The target was a putative tellurite resistance protein from Caudoviricetes, possibly just one domain of it. Its binding site was mostly helical, taking in the N-terminal stretch and several later helices and loops, with both hydrophobic and charged side chains on offer.

Target sequence: MFNLFKKKARNAAAEVKKFERKDLMEATVGIAVLIMWADGNAEDSERDKIAKVLANNPALAAFGPEVQSTFNRFDSLCKESGFMLAKVSIMREIQDVKGDPREMEDVLVTGLTVALADGELEEPEEKILRQVATAFGLRIDDYL

The starting design was an 88-residue minibinder with three helices: SKKEMKKMIKEVYKEVEKMVKKKEGGGSESEVDFSDSDDDSVSEDELFFLLFDYSYIQQILNILIAGKASARALKILAKILEKLAKRL

Modelled complex:
Amino acid sequence: MFNLFKKKARNAAAEVKKFERKDLMEATVGIAVLIMWADGNAEDSERDKIAKVLANNPALAAFGPEVQSTFNRFDSLCKESGFMLAKVSIMREIQDVKGDPREMEDVLVTGLTVALADGELEEPEEKILRQVATAFGLRIDDYL
Amino acid sequence: SKKEMKKMIKEVYKEVEKMVKKKEGGGSESEVDFSDSDDDSVSEDELFFLLFDYSYIQQILNILIAGKASARALKILAKILEKLAKRL
């Protein structure tokens, strides 16, 4: 039955292709990249896994190749500038959704599900999620 | 539709609670009240946000199928499902 739900979600994404929520797409990709790099490193296997999760997200399907290009941009920033500097820049992109309660919650929940993909919430990932929640004025402990 | 989404969330939540109970040795079940909404109309914005809800359900199911989730992780997933259901 999961395949039936996936097909319905893909069809719905095609119907909403005209939505122009670029800031939400970028914030969603941004928190996923921060989680991927949370311990200061990103392995190619983890990179491929996160990229696949984003590519299979039906809400992001309407953005076409922009999802992958945004992912590549943030990932390259982490590689080339170092995670600490890249984190500052990516956190600014994430905060573009600040003030929209629905978008802020969606970004945070995406980060939580990405971080939980391996069945555990690791300390570096939890730190990122707490920092994002604080920037949004949200209580991460409502989810933990 | 919102009704379909709430039904799916409720079913996944029950599975998460069963897994928590199994990992914790048969602890008490948590009672969570899922309120129904009679408003089944969906705007373009609501349809877009329902797609995020589908993505979360898909990811949560993938986590459950892998079978590696700790009791803490399962409790966090249950809270996510509760919040998603309440905002519908």
């Amino acid at each position: 039955m999961f395949n039936l739900f996936k097909k319905k979600a893909r069809n719905a994404a095609a119907e909403v292709k005209k939505f122009e929520r670029k800031d939400l797409m970028e914030a969603t990709v941004g928190i996923a990249v921060l989680i991927m790099w949370a311990d200061g490193n990103a392995e190619d296997s983890e990179r491929d896994k996160i990229a696949k999760v984003l590519a299979n997200n039906p809400a992001l399907a309407a953005f076409g190749p922009e999802v992958q290009s945004t992912f590549n941009r943030f990932d390259s920033l982490c590689k080339e500038s170092g995670f600490m500097l890249a984190k500052v820049s990516i956190m600014r992109e994430i905060q573009d959704v600040k003030g929209d309660p629905r978008e802020m919650e969606d970004v945070l929940v995406t980060g939580l599900t990405v971080a939980l993909a391996d069945g555990e919430l690791e300390e570096p990932e939890e730190k990122i999620l707490r920092q994002v929640a604080t920037a949004f004025g949200l209580r991460i402990d409502d989810y933990l | 539709s919102k009704k379909e989404m709430k039904k799916m969330i409720k079913e996944v939540y029950k599975e998460v609670e069963k897994m928590v109970k199994k990992k914790e040795g048969g602890g008490s079940e948590s009672e969570v009240d899922f309120s129904d909404s009679d408003d089944d109309s969906v705007s373009e914005d609501e349809l877009f946000f329902l797609l995020f809800d589908y993505s979360y359900i898909q990811q949560i199911l993938n986590i459950l199928i892998a079978g590696k989730a700790s009791a803490r992780a399962l409790k966090i997933l249950a809270k996510i499902l509760e919040k998603l259901a309440k905002r519908l």

All structures and outcomes here came from computation, and nothing was measured in the lab. Each variant was built on the best design so far and compared with it.

The first variant, S55V in the binder's second helix, left computed binding about the same. Ser55 had rested against target Asn57, and valine reached Pro58 as well, while binder Gln59 lost touch with target Val53. The swap was not kept.

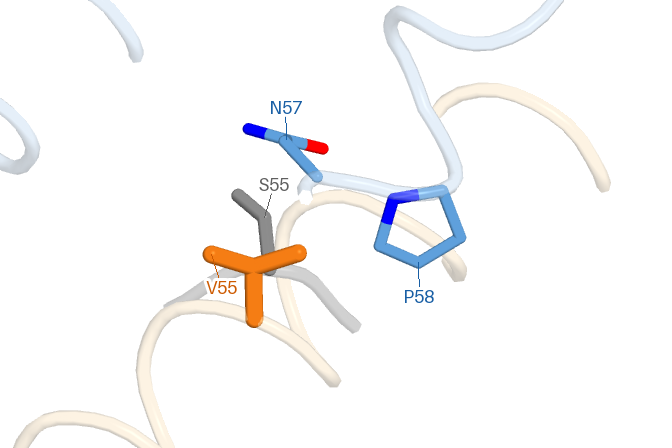
S55V near target Asn57 and Pro58, with the old side chain in gray, the new one in orange and target residues in blue. Dashes in these pictures mark polar contacts in a single prediction; some don't hold up in repeat predictions, and the text doesn't count them.

With Y56F, also in the second helix, computed binding went up. Tyr56 had hydrogen-bonded to target Asp106 and packed against Asp106, Val109 and Thr110. Phenylalanine gave up the hydrogen bonding but kept the packing, and binder Lys83 picked up a salt bridge to target Asp142. The ring apparently mattered more than the hydroxyl, which may not have repaid the cost of leaving water. This became the best design so far.

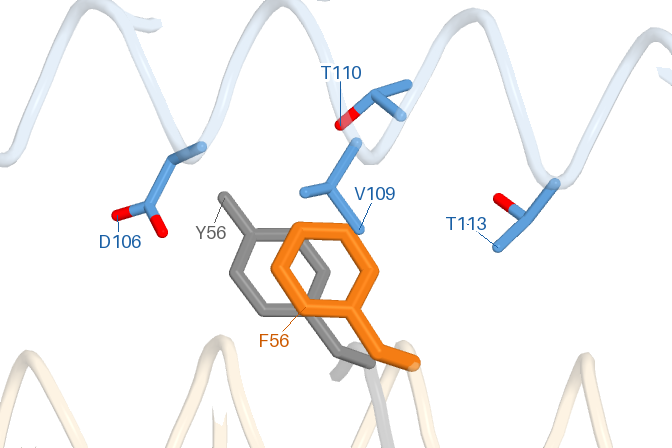
Y56F with target Asp106, Val109, Thr110 and Thr113.

L50W made no real difference to computed binding. Leu50, in the second helix, had no steady partner on the target, and the much larger tryptophan only grazed target Arg102. It was not carried forward.

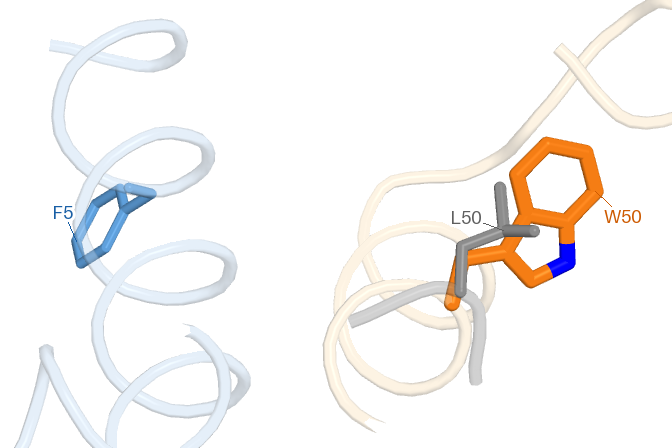
L50W with target Phe5.

Computed binding also held level with I80V in the third helix. Ile80 had packed against target Leu112, whereas the shorter valine met Val109. One hydrophobic contact seemed to stand in for another, and isoleucine stayed.

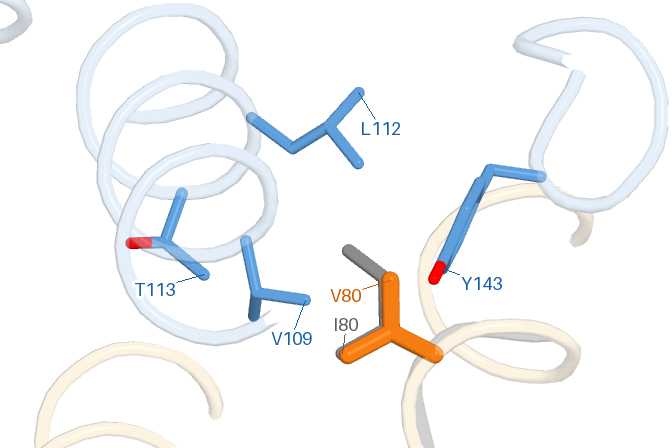
I80V with target Val109, Leu112, Thr113 and Tyr143.

Combining M8Y, L51A and S55M gave roughly unchanged computed binding. In the binder's first helix, Tyr8 lost methionine's contact with target Phe2. Ala51 still touched target Pro58 and Ala59 but no longer reached Ala9 and Ala13, while Met55 added Pro58 to its contact with Asn57. Gains and losses may have cancelled, and none of the swaps was kept.

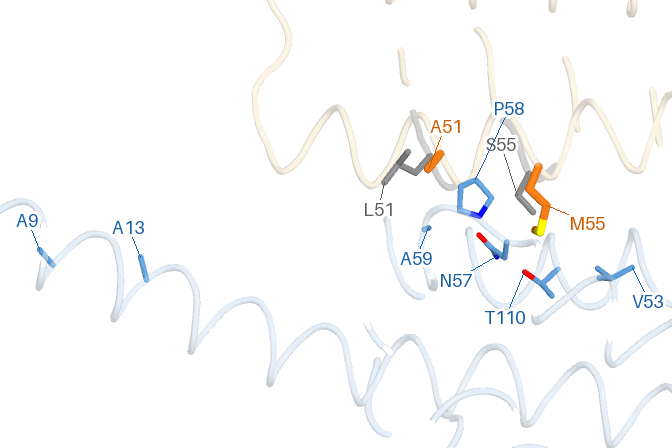
L51A and S55M with target residues including Ala9, Ala13, Asn57, Pro58 and Ala59.

R72E with I76Y, both in the third helix, sent computed binding sharply down. Arg72 had formed a salt bridge with target Glu126, and Ile76 had packed against target Leu116 and Leu144. The variant could not be placed reliably on the target, so its contacts were unknown. An acid facing Glu126 could have been repelled, and tyrosine could have crowded the leucines, but the two effects were not separated.

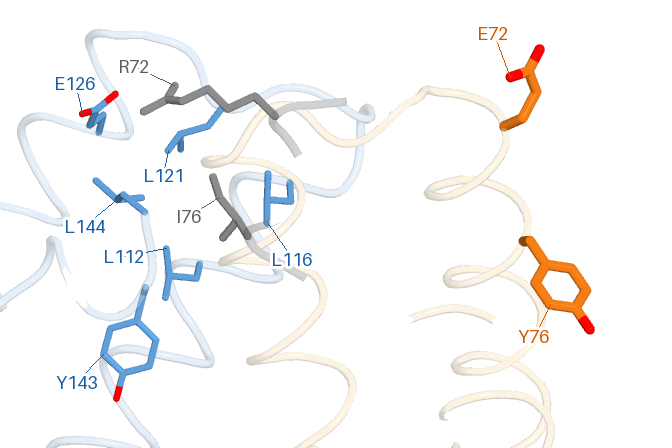
I76Y and R72E laid onto the earlier design's pose, with target residues including Leu116, Glu126 and Leu144.

A variant carrying E44L, F49Y and I80F likewise saw computed binding fall steeply. In the second helix, Glu44 had only brushed target Glu15, Val16 and Lys17, and Phe49 had leaned on target Arg102. No trustworthy bound arrangement emerged. Since position 80 had tolerated valine, a rigid ring may have been too bulky beside target Leu112, though the other swaps could have contributed.

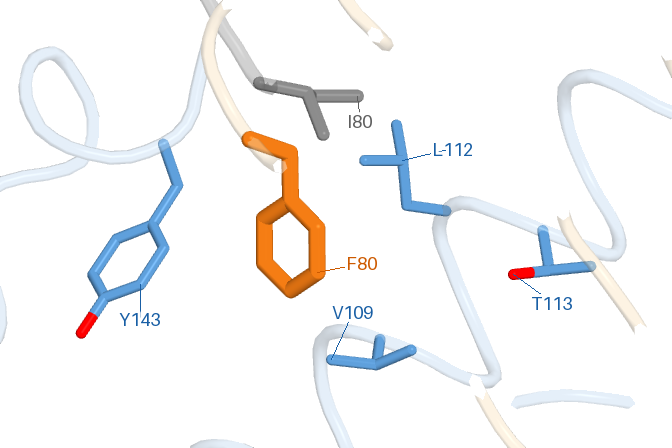
I80F with target Val109, Leu112, Thr113 and Tyr143.

For S55G, I63Q and A69Q together, computed binding dropped a long way. Ile63, in the second helix, had covered target Leu116 and Ala117, Ser55 had met target Asn57, and the loop residue Ala69 had skimmed target Gly119. The variant's position on the target was uncertain. Glutamine would have put a polar group on a greasy patch, and glycine tends to loosen a helix, so there was more than one plausible cause.

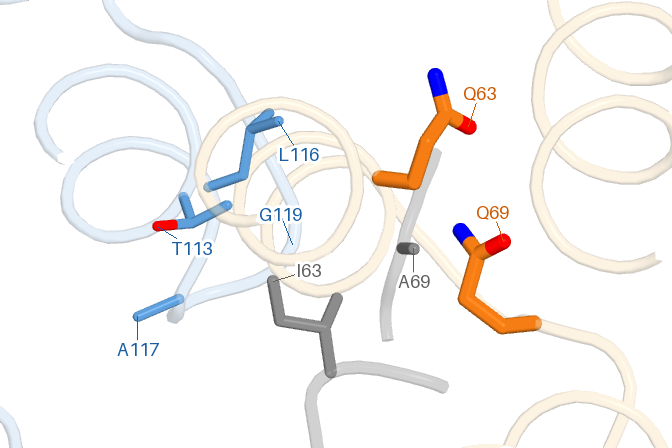
I63Q and A69Q laid onto the earlier design's pose, with target Thr113, Leu116, Ala117 and Gly119.

M5V, A69F and L77M left computed binding essentially where it was. Phe69 settled against target Gly119, but Val5 in the first helix lost target Phe5, and Met77 in the third only grazed target Leu116, where leucine had packed. The new loop contact may have offset those losses. The Y56F design remained the best so far.

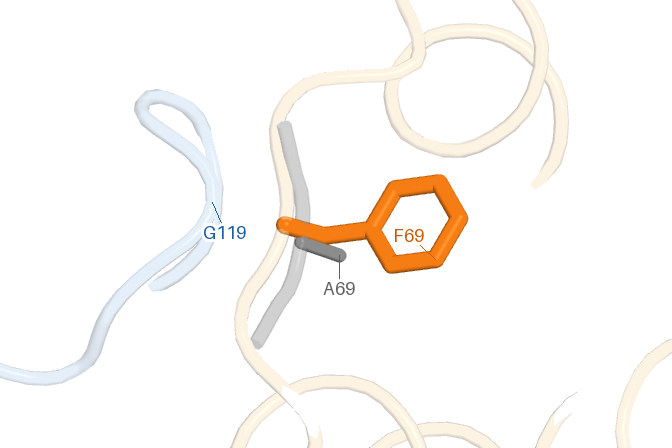
A69F with target Gly119.

Computed binding rose with F48R, F52W and S55N, all in the second helix. Phe48 had packed against target Val16, Arg21, Leu24 and Ala59. Arginine lost that packing and sat near the like-charged Arg21, whose salt bridge to binder Asp45 also disappeared. Trp52 kept phenylalanine's partners, target Leu24, Thr28, Ala59, Leu60 and Asp106, and Asn55 stayed on target Asn57. The larger indole may have filled its hollow better, but the contacts did not explain the gain, and no swap was tested alone. All three were carried forward.

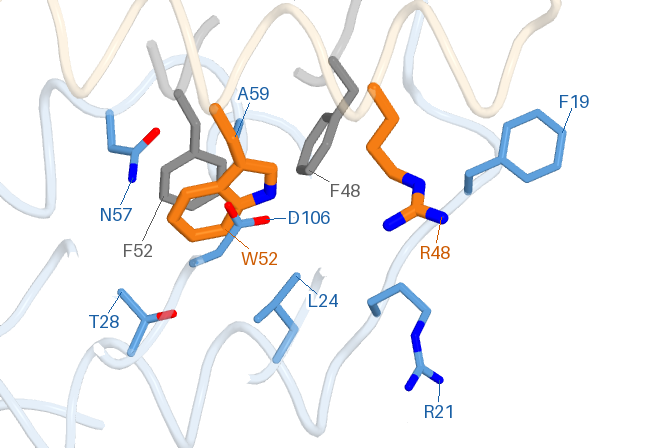
F52W and F48R with target residues including Arg21, Leu24, Thr28, Ala59 and Asp106.

F49S plus Y54Q, again in the second helix, had no clear effect on computed binding. Ser49 stayed against target Arg102 and added a hydrogen bond to it, while position 54 moved from target Phe5 to Ala9. Neither aromatic ring seemed essential at this stage, but the swaps were not kept.

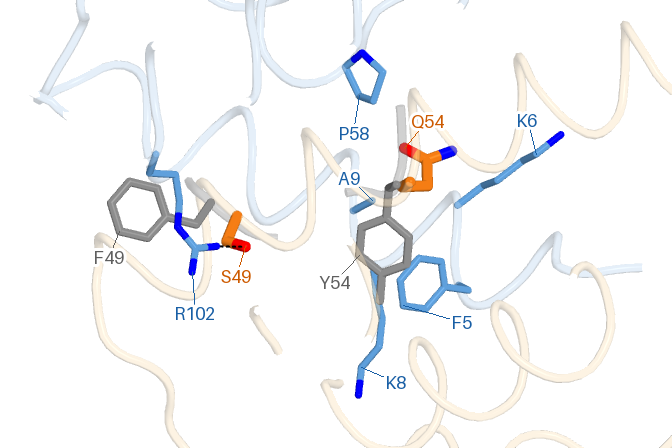
Y54Q and F49S with target residues including Phe5, Ala9 and Arg102.

The pair L47A and L84Y pushed computed binding up. Ala47, in the second helix, kept leucine's contact with target Ala12. In the third helix, Leu84 had had no steady partner, whereas Tyr84 packed against target Glu105 and Val109 and hydrogen-bonded to Asp106 and the Glu105 backbone. Tyrosine plausibly suited a spot that was part greasy and part acidic. The first helix gained contacts too, with binder Met8 on target Leu4 and Lys8 and binder Val12 on target Met1. Credit could not be split between the swaps, and both entered the best design so far.

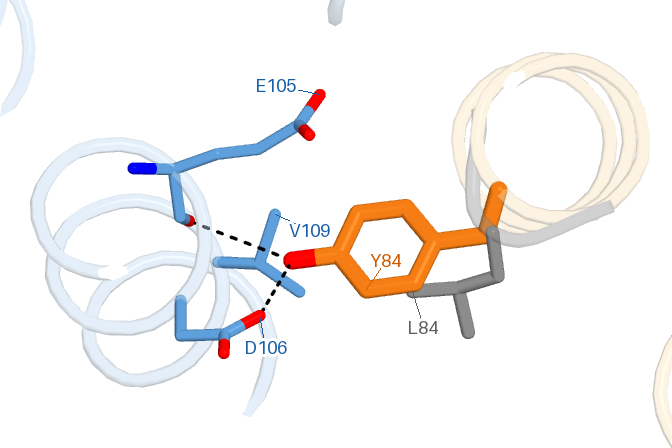
L84Y with target Glu105, Asp106 and Val109.

Q59N on its own brought computed binding down heavily. Gln59, in the second helix, had packed against target Val53. Asparagine, one methylene shorter, made only glancing contact with Val53 and Thr113, which suggested that reach mattered. Binder Arg48 gained a salt bridge to target Glu103, but the first helix lost contacts with target Met1, Phe2 and Leu4.

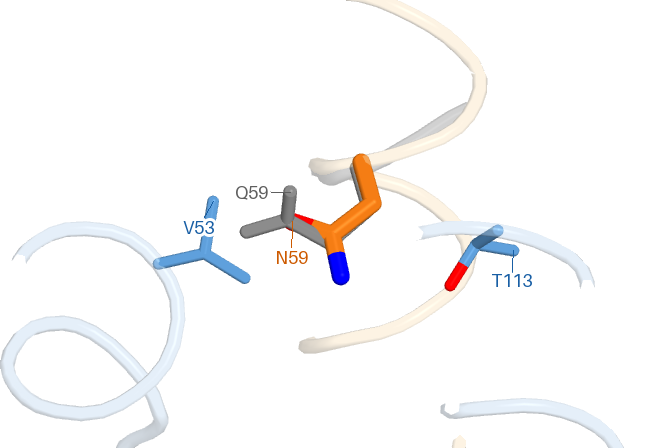
Q59N with target Val53 and Thr113.

With E15K, A47L and K83I, computed binding was far lower. Lys15, in the first helix, lost glutamate's packing against target Met1 and Phe2, and the restored Leu47 only brushed target Ala12 and Val16. Ile83, in the third helix, stayed on target Tyr143 but could not form lysine's salt bridge with Glu105. Binder Met8 also came away from the target's N-terminal helix.

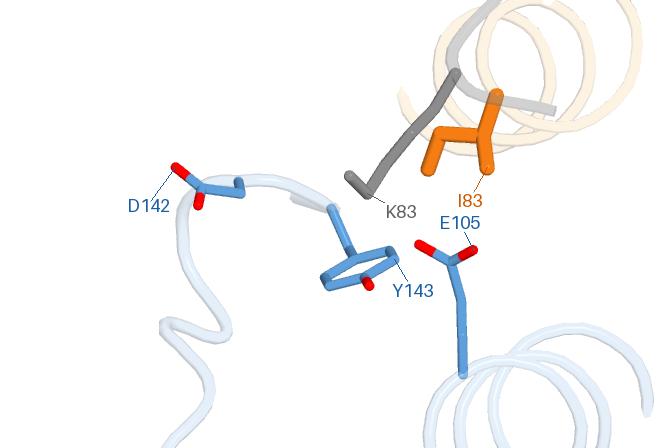
K83I, one of this variant's swaps, with target Glu105, Asp142 and Tyr143.

K83I alone lowered computed binding too, though less severely. Again the packing against target Tyr143 survived, the salt bridge to Glu105 did not, and some first-helix contacts slipped. Lysine probably suited this spot because its carbon chain could lie on the ring while its charged tip reached the acid.

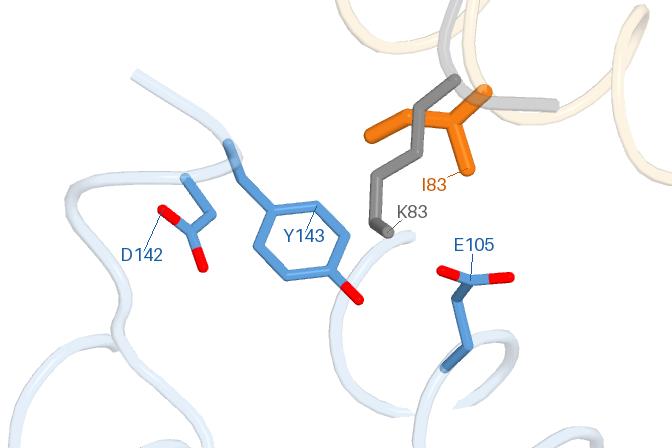
K83I with target Glu105, Asp142 and Tyr143.

Computed binding went down for E11K, Y54F and F56N. Lys11, in the first helix, lost target Met1. Tyr54 had by now been packing against target Phe5, Lys6 and Ala9, but phenylalanine only skimmed Pro58. Asn56 held target Val109 while losing Asp106 and Thr110, consistent with a preference for a ring there. The whole binder also shifted, so no single swap could be blamed.

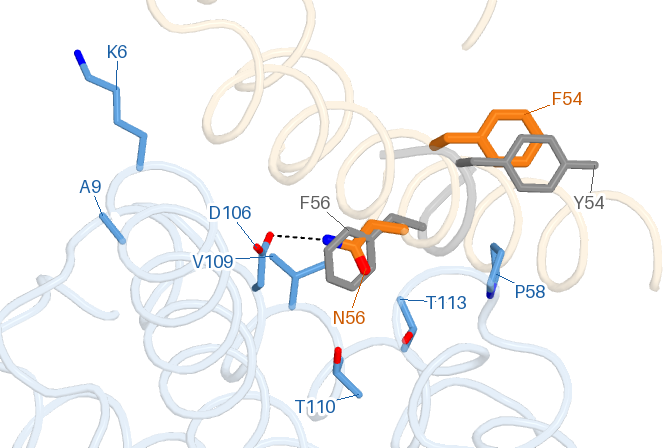
F56N and Y54F with target residues including Lys6, Ala9, Pro58, Asp106, Val109 and Thr110.

I9L, L50Y and K68R produced a large fall in computed binding. Ile9 in the first helix had only grazed target Phe5, a contact leucine lost, and position 68 in the loop stayed marginal near target Asp118 and Gly119. Leu50, however, had come to nestle among target Phe5, Lys8, Ala9 and Ala12, and tyrosine held none of them. Tryptophan had been harmless while this position lacked partners, so bulk may have become a problem only once the surfaces closed up.

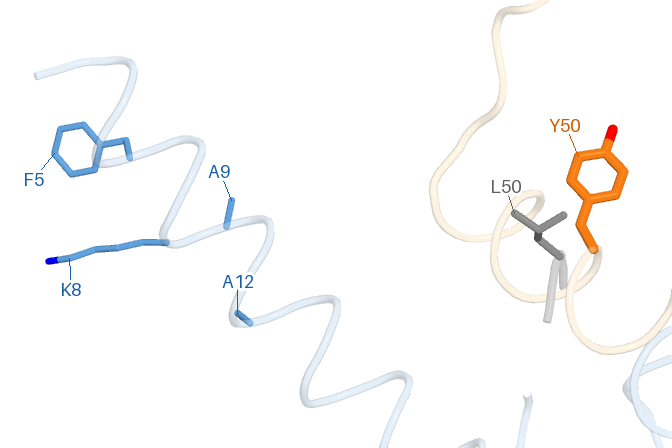
L50Y with target Phe5, Lys8, Ala9 and Ala12.

V16A, E44R and K83L also took computed binding a long way down. Ala16, in the first helix, lost valine's contact with target Phe2, while Arg44 packed against target Phe19. Leu83 touched target Glu105 and Tyr143 but, like isoleucine, offered no charge. The binder moved and its Met8 left the target's N-terminal helix, so the damage was probably shared.

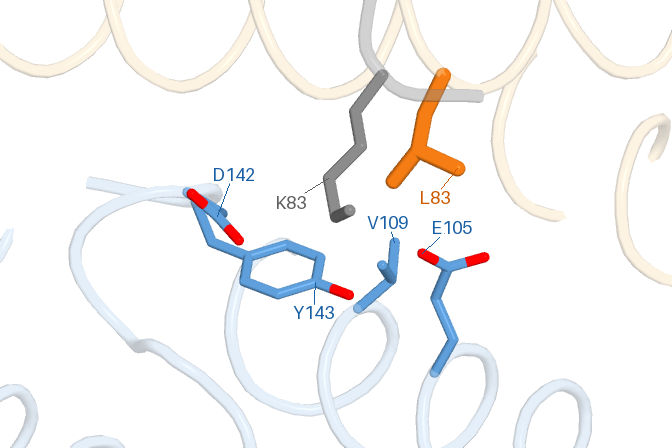
K83L with target Glu105, Val109, Asp142 and Tyr143.

Pairing Q59N with K83I reduced computed binding. Asn59 again only brushed target Val53 and Thr113, Ile83 again lacked the salt bridge to target Glu105, and the first helix lost contacts. The drop was smaller than for Q59N alone, which the contacts did not explain, so the size of that earlier penalty deserved caution.

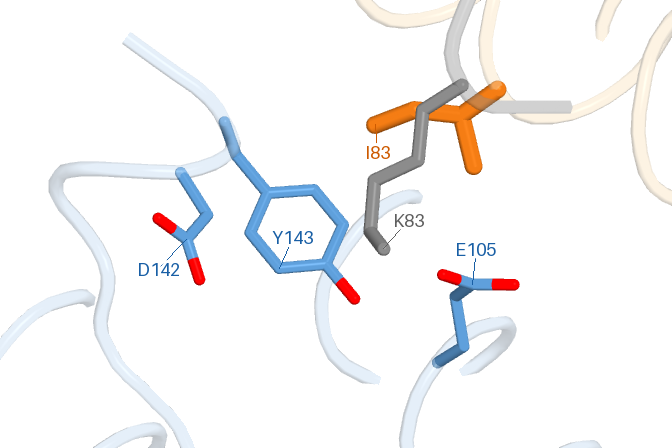
K83I, here paired with Q59N, with target Glu105, Asp142 and Tyr143.

The best design overall carried L47A, F48R, F52W, S55N, Y56F and L84Y. Its computed binding was far above that of the start, and its interface was predicted with confidence.

Final sequence: SKKEMKKMIKEVYKEVEKMVKKKEGGGSESEVDFSDSDDDSVSEDEARFLLWDYNFIQQILNILIAGKASARALKILAKILEKYAKRL

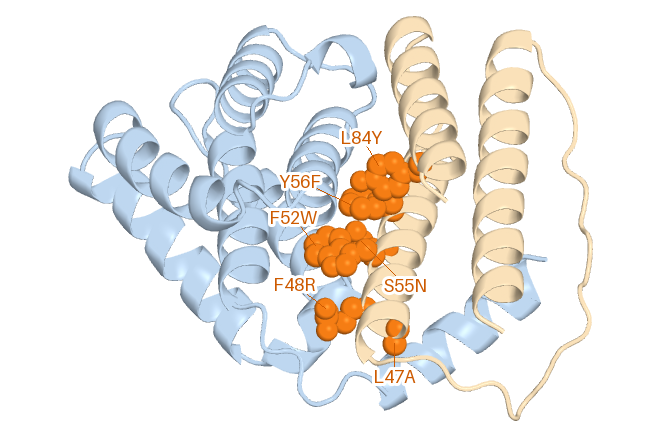
The final complex, with the target in pale blue, the binder in pale orange and side chains that differ from the start as orange spheres.

For this target, the predictions favored a largely hydrophobic second helix on the binder. That meant Trp52 against target Leu24, Thr28, Ala59 and Leu60, a plain phenyl ring at 56 over target Val109 and Thr110, and the reach of Gln59 toward target Val53. Binder Leu50 and a small residue at 47 fitted along the target's N-terminal helix, which the binder's first helix also covered through Met8, Val12 and Val16. Binder Ile63, Ile76, Leu77 and Ile80 supplied aliphatic packing around target Leu112 and Leu116.

Around that core, the predictions favored partners for the target's acids: binder Lys83 for Glu105, Arg72 for Glu126, and Tyr84 hydrogen-bonding to Asp106. Position 55 accepted several side chains. The clearest things to avoid were shortening Gln59 and replacing Lys83 with a hydrophobic residue. On weaker evidence from combined swaps, the predictions also went against an acid at 72, small or polar replacements at 56 and 63, and bulky rings at 76, 80 or a tightly packed position 50.